User: Methionine recurs throughout this site on a DUF305 domain-containing protein from Alphaproteobacteria. What does such a surface want from an 86-residue minibinder?

Target: MTRLSLIAFSSALAISTASAQQPASKPAMDPGMHMKMQPMGSDSAATKGYKQSMMTMMSGMPPYTGDADVDFMKQMKGHHQAAIDMAKVELANGKDAEAKKLAEEIVAAQEKEIVTIDKWLKAKGK

Starting binder: GAAAIRREQASFLVLFLEQVVKNARKKGIEPREQLRGAAPPLSAALQGAGLPDNRAIEALVREVLAKEKDPDVRDLLRAYIEILRQ

Modelled complex:
Amino acid sequence: MTRLSLIAFSSALAISTASAQQPASKPAMDPGMHMKMQPMGSDSAATKGYKQSMMTMMSGMPPYTGDADVDFMKQMKGHHQAAIDMAKVELANGKDAEAKKLAEEIVAAQEKEIVTIDKWLKAKGK
Amino acid sequence: GAAAIRREQASFLVLFLEQVVKNARKKGIEPREQLRGAAPPLSAALQGAGLPDNRAIEALVREVLAKEKDPDVRDLLRAYIEILRQ
């Protein structure tokens, strides 16, 4: 039955085909497509969450210091937090067991790495 | 049209700077300091939205500043003009 959810698959294919063929998402002349990084009221909860994680990462980027080690640690912290945010969106909204398992692993590993990064930055006075 | 594109550019700019303020406050740093790091990705996003250079971006920023009432956002709009002119 799940493997023969051709109605759901057909609906997903029709949705995917319609999305892939939607002129509004395809016109190269629509600069509004570039501005759709911000969460929109019509977005799903998951899409809002993914968009918000990117907005938070970009608007919170630390300035470059010119020190390769400090910049690595500061920039990677921001990247890790965004990945954790996206993984939590998947855990709250996703349905696929493999994707959710990866999301759990991402949260656990990258939270530990942020602790390491924070300790390093503190020790260096950064 | 062009007016709708302009409104979307302005809305994005304001929303982005509001997030800069929120991030700065959460970290306990000055919003202007956070903007120094956030300005490059902001400029890249505005360029992708049809503003080809710093002059075009500054024109948008000054247009938004003329209408914006939130003092925190107004201060960041002024700081962003300073950054764009470097």

Model: Methionine offers flexible, nonpolar surface, while nearby polar side chains and backbone offer hydrogen bonds. All structures and outcomes here are computed, and none has been measured. Each mutant is compared with the baseline, the best binder so far.

User: Is the Gln34Leu mutant predicted to bind more tightly than the starting binder?

Model: No, less tightly. Gln34, on the binder's second helix, hydrogen-bonds to the backbone of target Ser59, Gly60 and Met61. Leucine still rests against Gly60, but its side chain cannot make those bonds, and binder Lys27 also loses its bond to Gly60. These losses may together explain the drop. Gln34 stays.

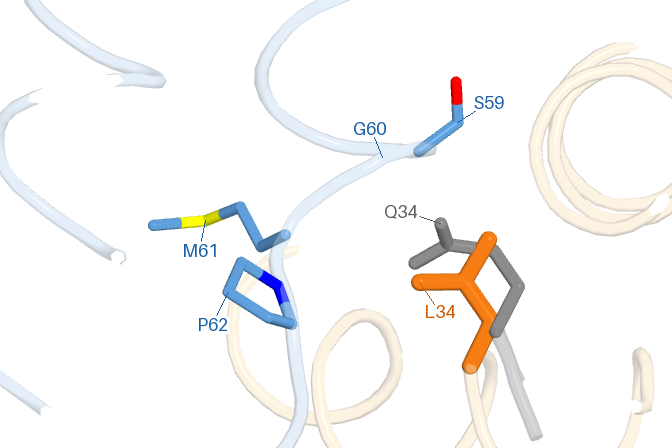
Gln34Leu is shown with the old side chain gray, the new one orange, and target Ser59, Gly60, Met61 and Pro62 blue. Each close-up shows one of several predicted models, with close polar atoms joined by dashes; the text counts only contacts that most of the models share.

User: Would Gln19Asn make predicted binding worse or better?

Model: Better, so this mutant becomes the baseline. On the binder's first helix, the shorter amide keeps the hydrogen bond to target Gln52 and adds contact with target Met55, although binder Arg36 leaves target Pro63. A more compact side chain may fit this spot more easily.

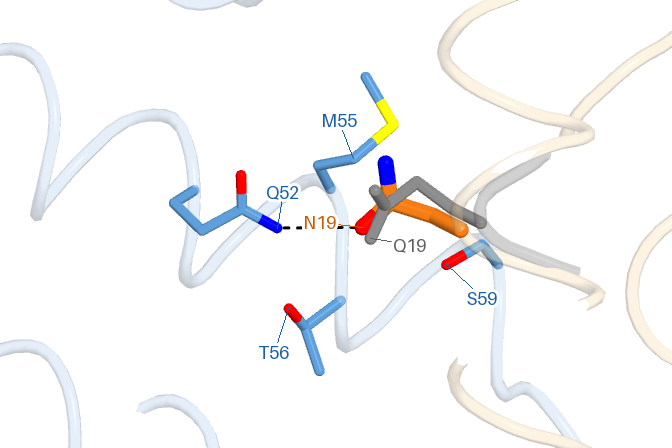
Gln19Asn is shown with target Gln52, Met55, Thr56 and Ser59.

User: Is Ala44Leu bad news for binding?

Model: Neither good nor bad, by prediction. Neither residue at this second-helix position holds a lasting contact with the target, so the extra bulk seems unused. Binder Leu15 loses touch with target Gln38, and the baseline is unchanged.

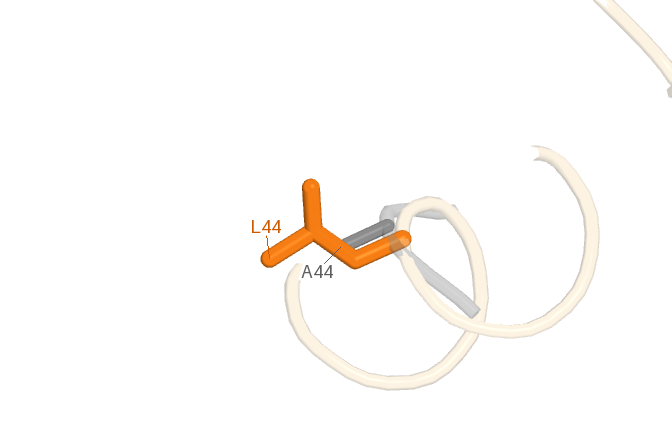
Ala44Leu is shown with no target residue near enough to draw.

User: Is Asn23His affinity-enhancing, affinity-reducing or neutral?

Model: Affinity-reducing in the model, so Asn23 stays. From the binder's first helix, it hydrogen-bonds to target Ser59 and the backbone of target Thr56, and lies against target Gly60. Histidine keeps only the Gly60 contact. Binder Lys27 loses its backbone bond too, though binder Gln34 gains one to Ser59. The larger ring probably cannot place its polar atoms where the amide does.

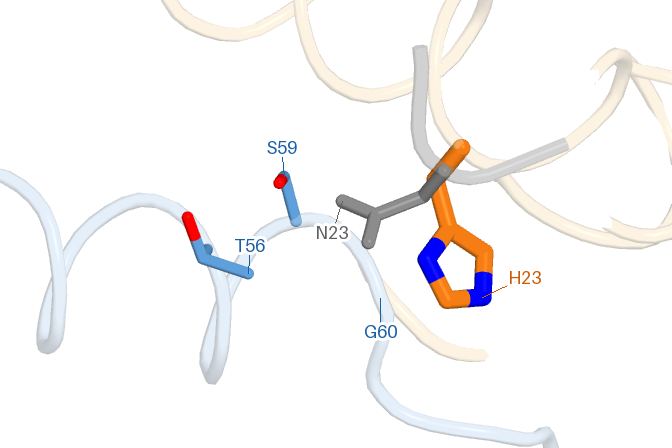
Asn23His is shown with target Thr56, Ser59 and Gly60.

User: Does Gln34Thr improve or worsen binding?

Model: Neither; the prediction looks neutral. The baseline's glutamine bonds to the backbone of target Gly60 and Met61, whereas threonine only grazes that stretch. Those bonds can evidently be lost without a penalty, so their loss alone does not explain the leucine result. The baseline keeps Gln34.

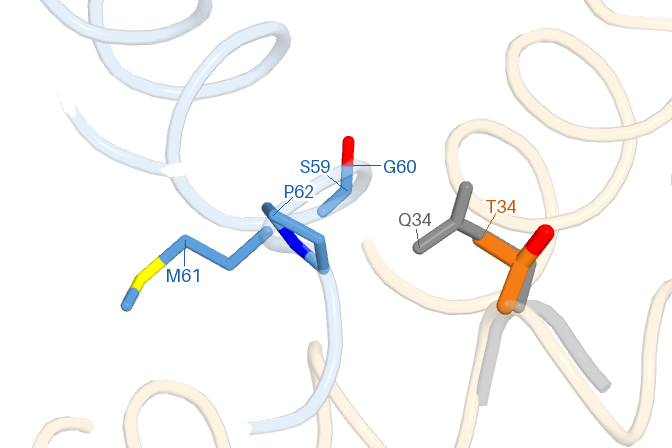
Gln34Thr is shown with target Ser59, Gly60, Met61 and Pro62.

User: Does the Lys27Gln mutant bind more tightly than the baseline?

Model: No, it is predicted to bind less tightly. Lys27, on the binder's first helix, donates a hydrogen bond to the backbone of target Gly60. Glutamine makes no persistent contact, perhaps because it lacks lysine's reach and charge. Lysine stays.

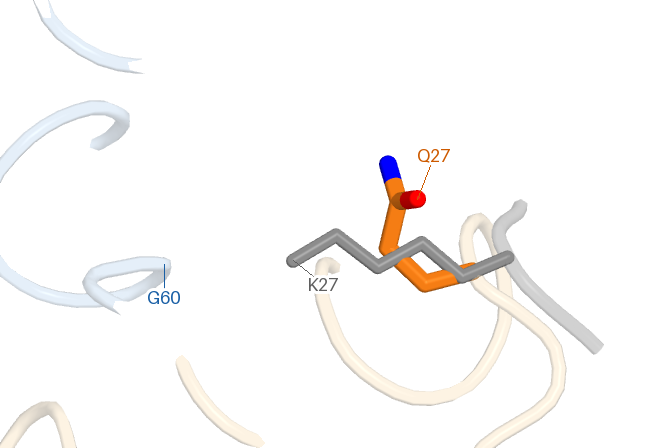
Lys27Gln is shown with target Gly60.

User: Would Ala45Ser make the binder worse or better?

Model: Neither, as modelled. Alanine and serine alike just brush target His34 from the second helix, and the added hydroxyl finds no steady partner on the target. The mutation is not kept.

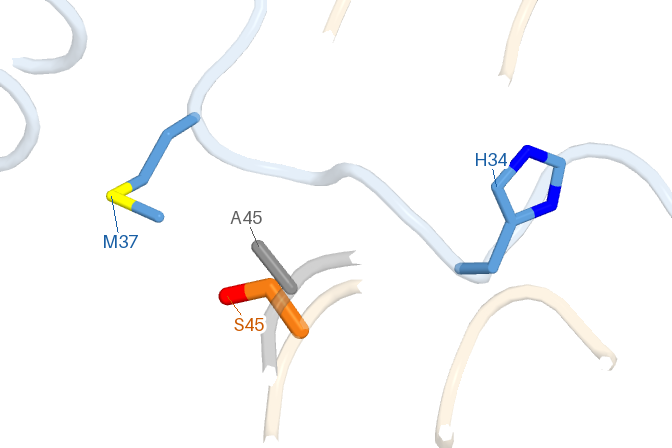
Ala45Ser is shown with target His34 and Met37.

User: Does Leu46Ile spell trouble for binding?

Model: No, the prediction is about the same. Neither isomer makes sustained target contact from this second-helix position. Elsewhere, binder Gln34 gains a bond to the backbone of target Ser59, and binder Glu8 leaves target Met35. Leucine remains.

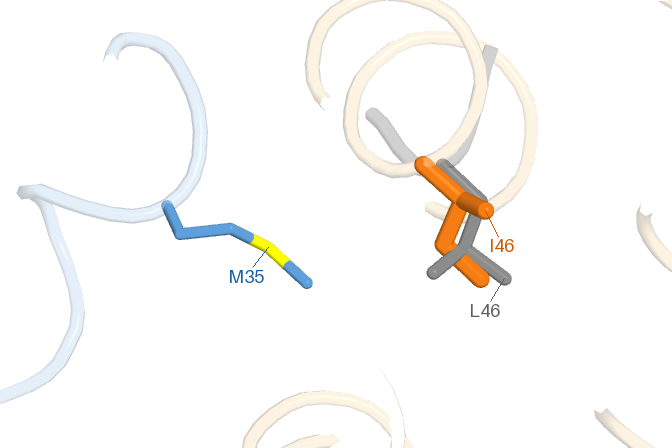
Leu46Ile is shown with target Met35.

User: How would you categorise the effect of Lys27Glu on affinity?

Model: As reducing it, by prediction. Like glutamine, glutamate loses the bond to the backbone of target Gly60 and finds no replacement. A backbone carbonyl suits lysine's ammonium group, whereas a carboxylate has no hydrogen to donate. Both mutants suggest a need for a long, positive donor, and Lys27 stays.

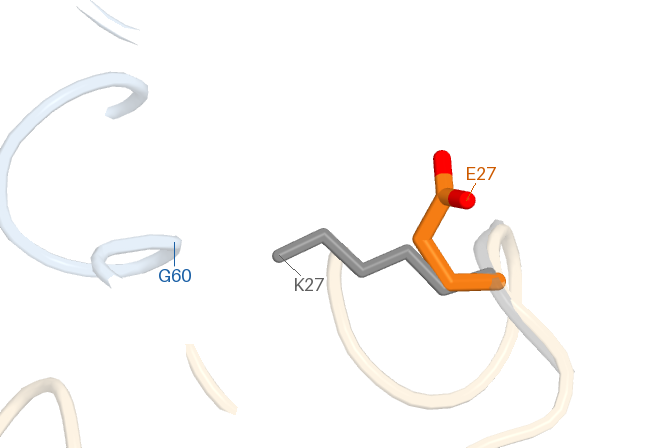
Lys27Glu is shown with target Gly60.

User: Can you tell me whether Asn23Asp improves or worsens binding?

Model: It worsens predicted binding and is set aside. Aspartate keeps the hydrogen bond to target Ser59 and adds one to the backbone of target Gly60, while binder Gln34 gains one to the Ser59 backbone. Like histidine, however, it loses the bond to the backbone of target Thr56. That suggests asparagine's donor group matters, though the new charge could also hurt.

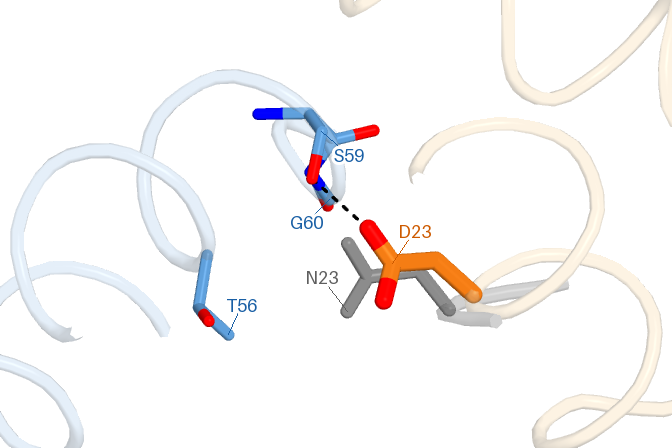
Asn23Asp is shown with target Thr56, Ser59 and Gly60.

User: Does Leu15Ile give tighter binding than the baseline?

Model: No, it is expected to be about as tight. Leu15, on the binder's first helix, lies against target Gln38 and Met55. Isoleucine, which branches nearer the backbone, keeps only Gln38, at no apparent cost. The baseline retains leucine.

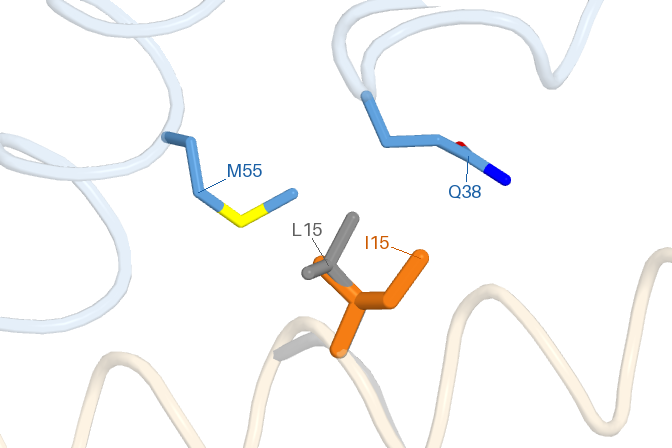
Leu15Ile is shown with target Gln38 and Met55, with the old binder laid onto the new pose.

User: Would binding be worse or better with Ile5Glu?

Model: Neither, in the prediction. This first-helix position has no stable target contact in the baseline or the mutant, which may be why it tolerates a charge. Binder Glu8 loses contact with target Met35, and the mutation is not carried forward.

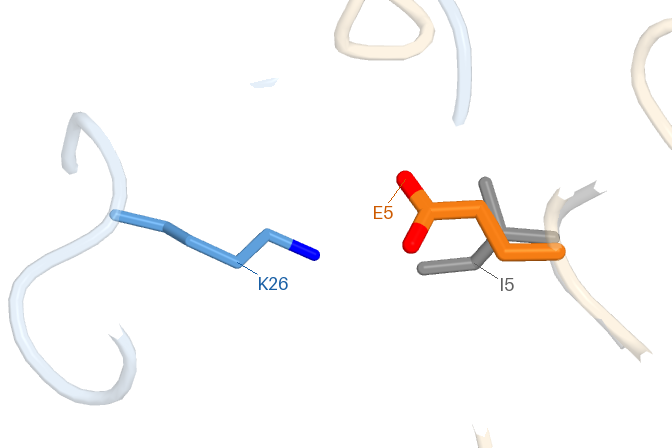
Ile5Glu is shown with target Lys26.

User: Is Gly37Ala bad news for the binder?

Model: Yes, predicted binding is far worse. Gly37, on the binder's second helix, skims target Met61, Pro62 and Pro63. Alanine presses against Pro63, while binder Asn23 and Gln34 lose their bonds to the backbone of target Thr56 and Gly60, respectively. Gln34 does gain one to the backbone of target Ser59. Even a methyl group plausibly crowds the target loop and disturbs the neighbouring bonds. Glycine stays.

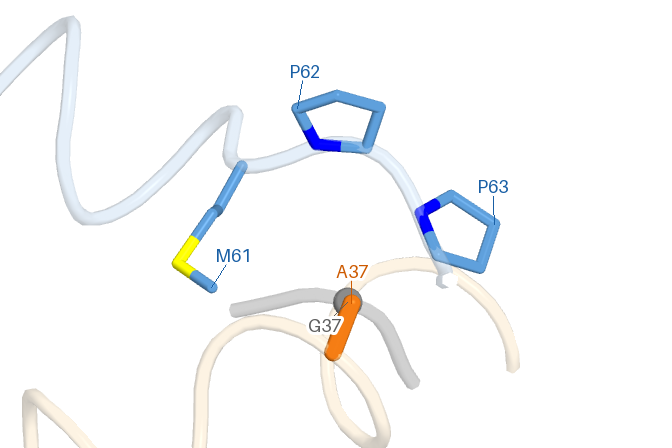
Gly37Ala is shown with target Met61, Pro62 and Pro63.

User: Does Ala49Ile count as enhancing, reducing or neutral for affinity?

Model: Neutral, as computed. Ala49, on the binder's second helix, touches target Met35, but the larger isoleucine holds no steady contact. More nonpolar surface brings no extra packing here, and alanine remains.

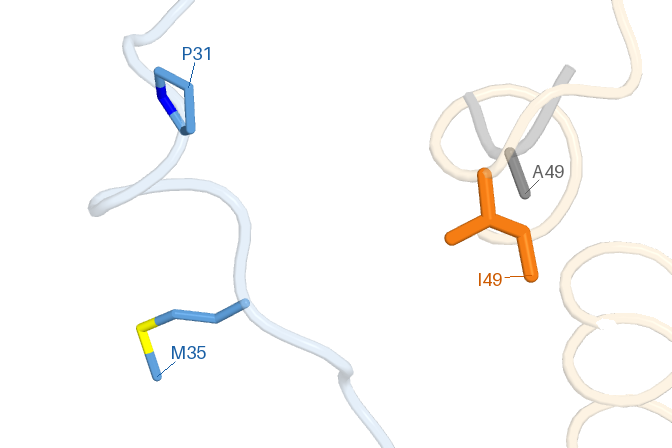
Ala49Ile is shown with target Pro31 and Met35.

User: Does Asn19Gly improve binding or worsen it?

Model: Neither; it looks neutral in the model. Glycine gives up the bond to target Gln52 and the contact with target Met55, and only grazes target Ser59. The contacts do not explain this tolerance, and it cautions against crediting them for asparagine's earlier gain. Removing the longer glutamine may matter more. Asn19 stays.

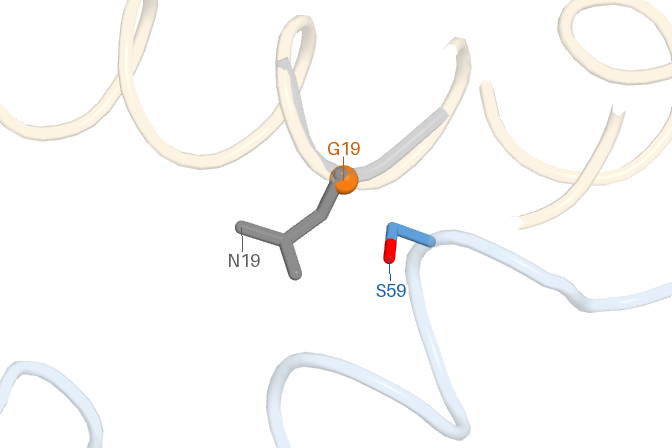
Asn19Gly is shown with target Ser59, with the old binder laid onto the new pose.

User: Does the Gln34Ser mutant hold the target more tightly than the baseline does?

Model: No, less tightly, by prediction, so Gln34 stays. Serine loses the bonds to the backbone of target Gly60 and Met61 and makes only glancing contact. Binder Asn23 also stops resting on Gly60, and binder Glu8 leaves target Met35. Unlike the tolerated threonine, serine and leucine each disturb a neighbour's hold on Gly60, which may be the difference.

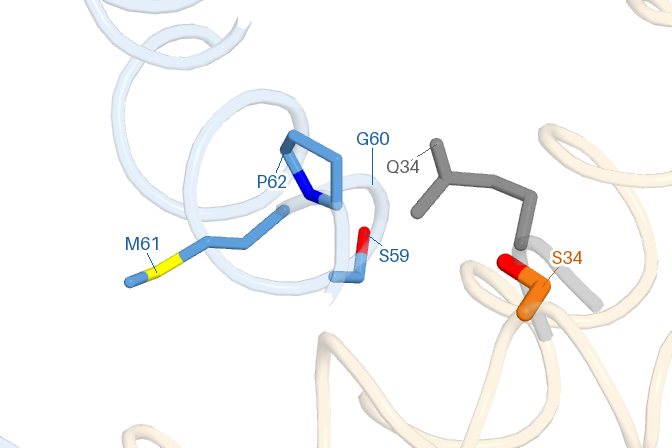
Gln34Ser is shown with target Ser59, Gly60, Met61 and Pro62.

User: Would Ala44Glu make this binder worse or better?

Model: Better, as predicted, and it becomes the baseline. Glutamate only brushes target Met33, where alanine has no steady contact, but the surrounding packing shifts. Binder Ala45 gains target Met33, binder Leu15 trades target Gln38 for Pro39, and binder Glu8 and Phe12 leave target Met35 and Met55, respectively. Since leucine here is neutral, the benefit may come indirectly from charge or polarity, though the contacts do not settle it.

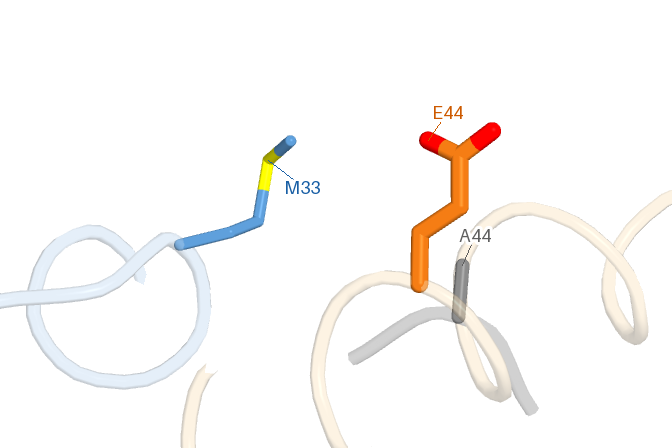
Ala44Glu is shown with target Met33.

User: Is Leu15Val bad news for binding?

Model: Yes, modelled binding weakens, so leucine stays. It now lies against target Pro39 and Met55, whereas valine scarcely reaches target Gln38 and Met55. Binder Phe16 loses target Met37, binder Ala45 loses target Met33, and binder Phe12 trades Gln38 for Met55. Valine may be too small to support this patch. The tolerance of isoleucine fits that reading, though it comes from an earlier baseline.

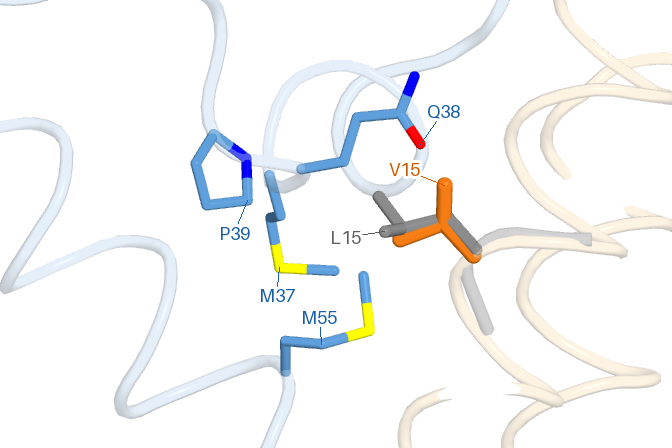
Leu15Val is shown with target Met37, Gln38, Pro39 and Met55.

User: Which design comes out best?

Model: The one carrying Gln19Asn and Ala44Glu. It is predicted to bind far better than the starting binder, and its interface is modelled with confidence.

Its sequence is: GAAAIRREQASFLVLFLENVVKNARKKGIEPREQLRGAAPPLSEALQGAGLPDNRAIEALVREVLAKEKDPDVRDLLRAYIEILRQ

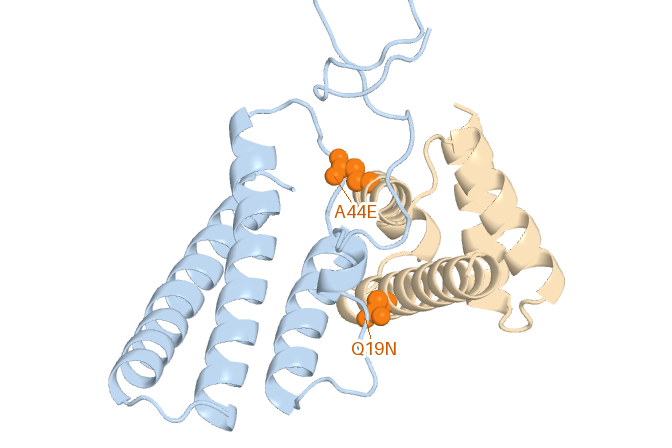
The whole final complex is shown with the target pale blue, the binder pale orange, and the side chains that differ from the start as orange spheres.

User: So what does this target want from a binder?

Model: The predictions favor nonpolar packing along its methionines, beside well-placed hydrogen bonds to its backbone. Binder Phe12, Leu15 and Phe16 together cover target His34, Met37, Gln38, Pro39, Met55 and Met58. Binder Pro41 meets target Met58 and Met61, binder Val20 and Ala38 meet target Ser59, and binder Ala45 and Ala49 meet His34. The roles of the phenylalanines, Val20, Ala38 and Pro41 rest on modelled contacts alone.

Around target Thr56 to Met61, the predictions favor a short amide at binder position 23, a long positive donor at 27, and glutamine at 34, with threonine tolerated. They most strongly favor keeping glycine at 37, facing the target loop. Elsewhere on the binder, they prefer asparagine or glycine at 19, glutamate at 44, and a leucine-sized side chain at 15.

They argue against alanine at binder position 37, histidine or aspartate at 23, glutamine or glutamate at 27, leucine or serine at 34, and valine at 15. Extra nonpolar bulk at 44 or 49 brings no predicted gain.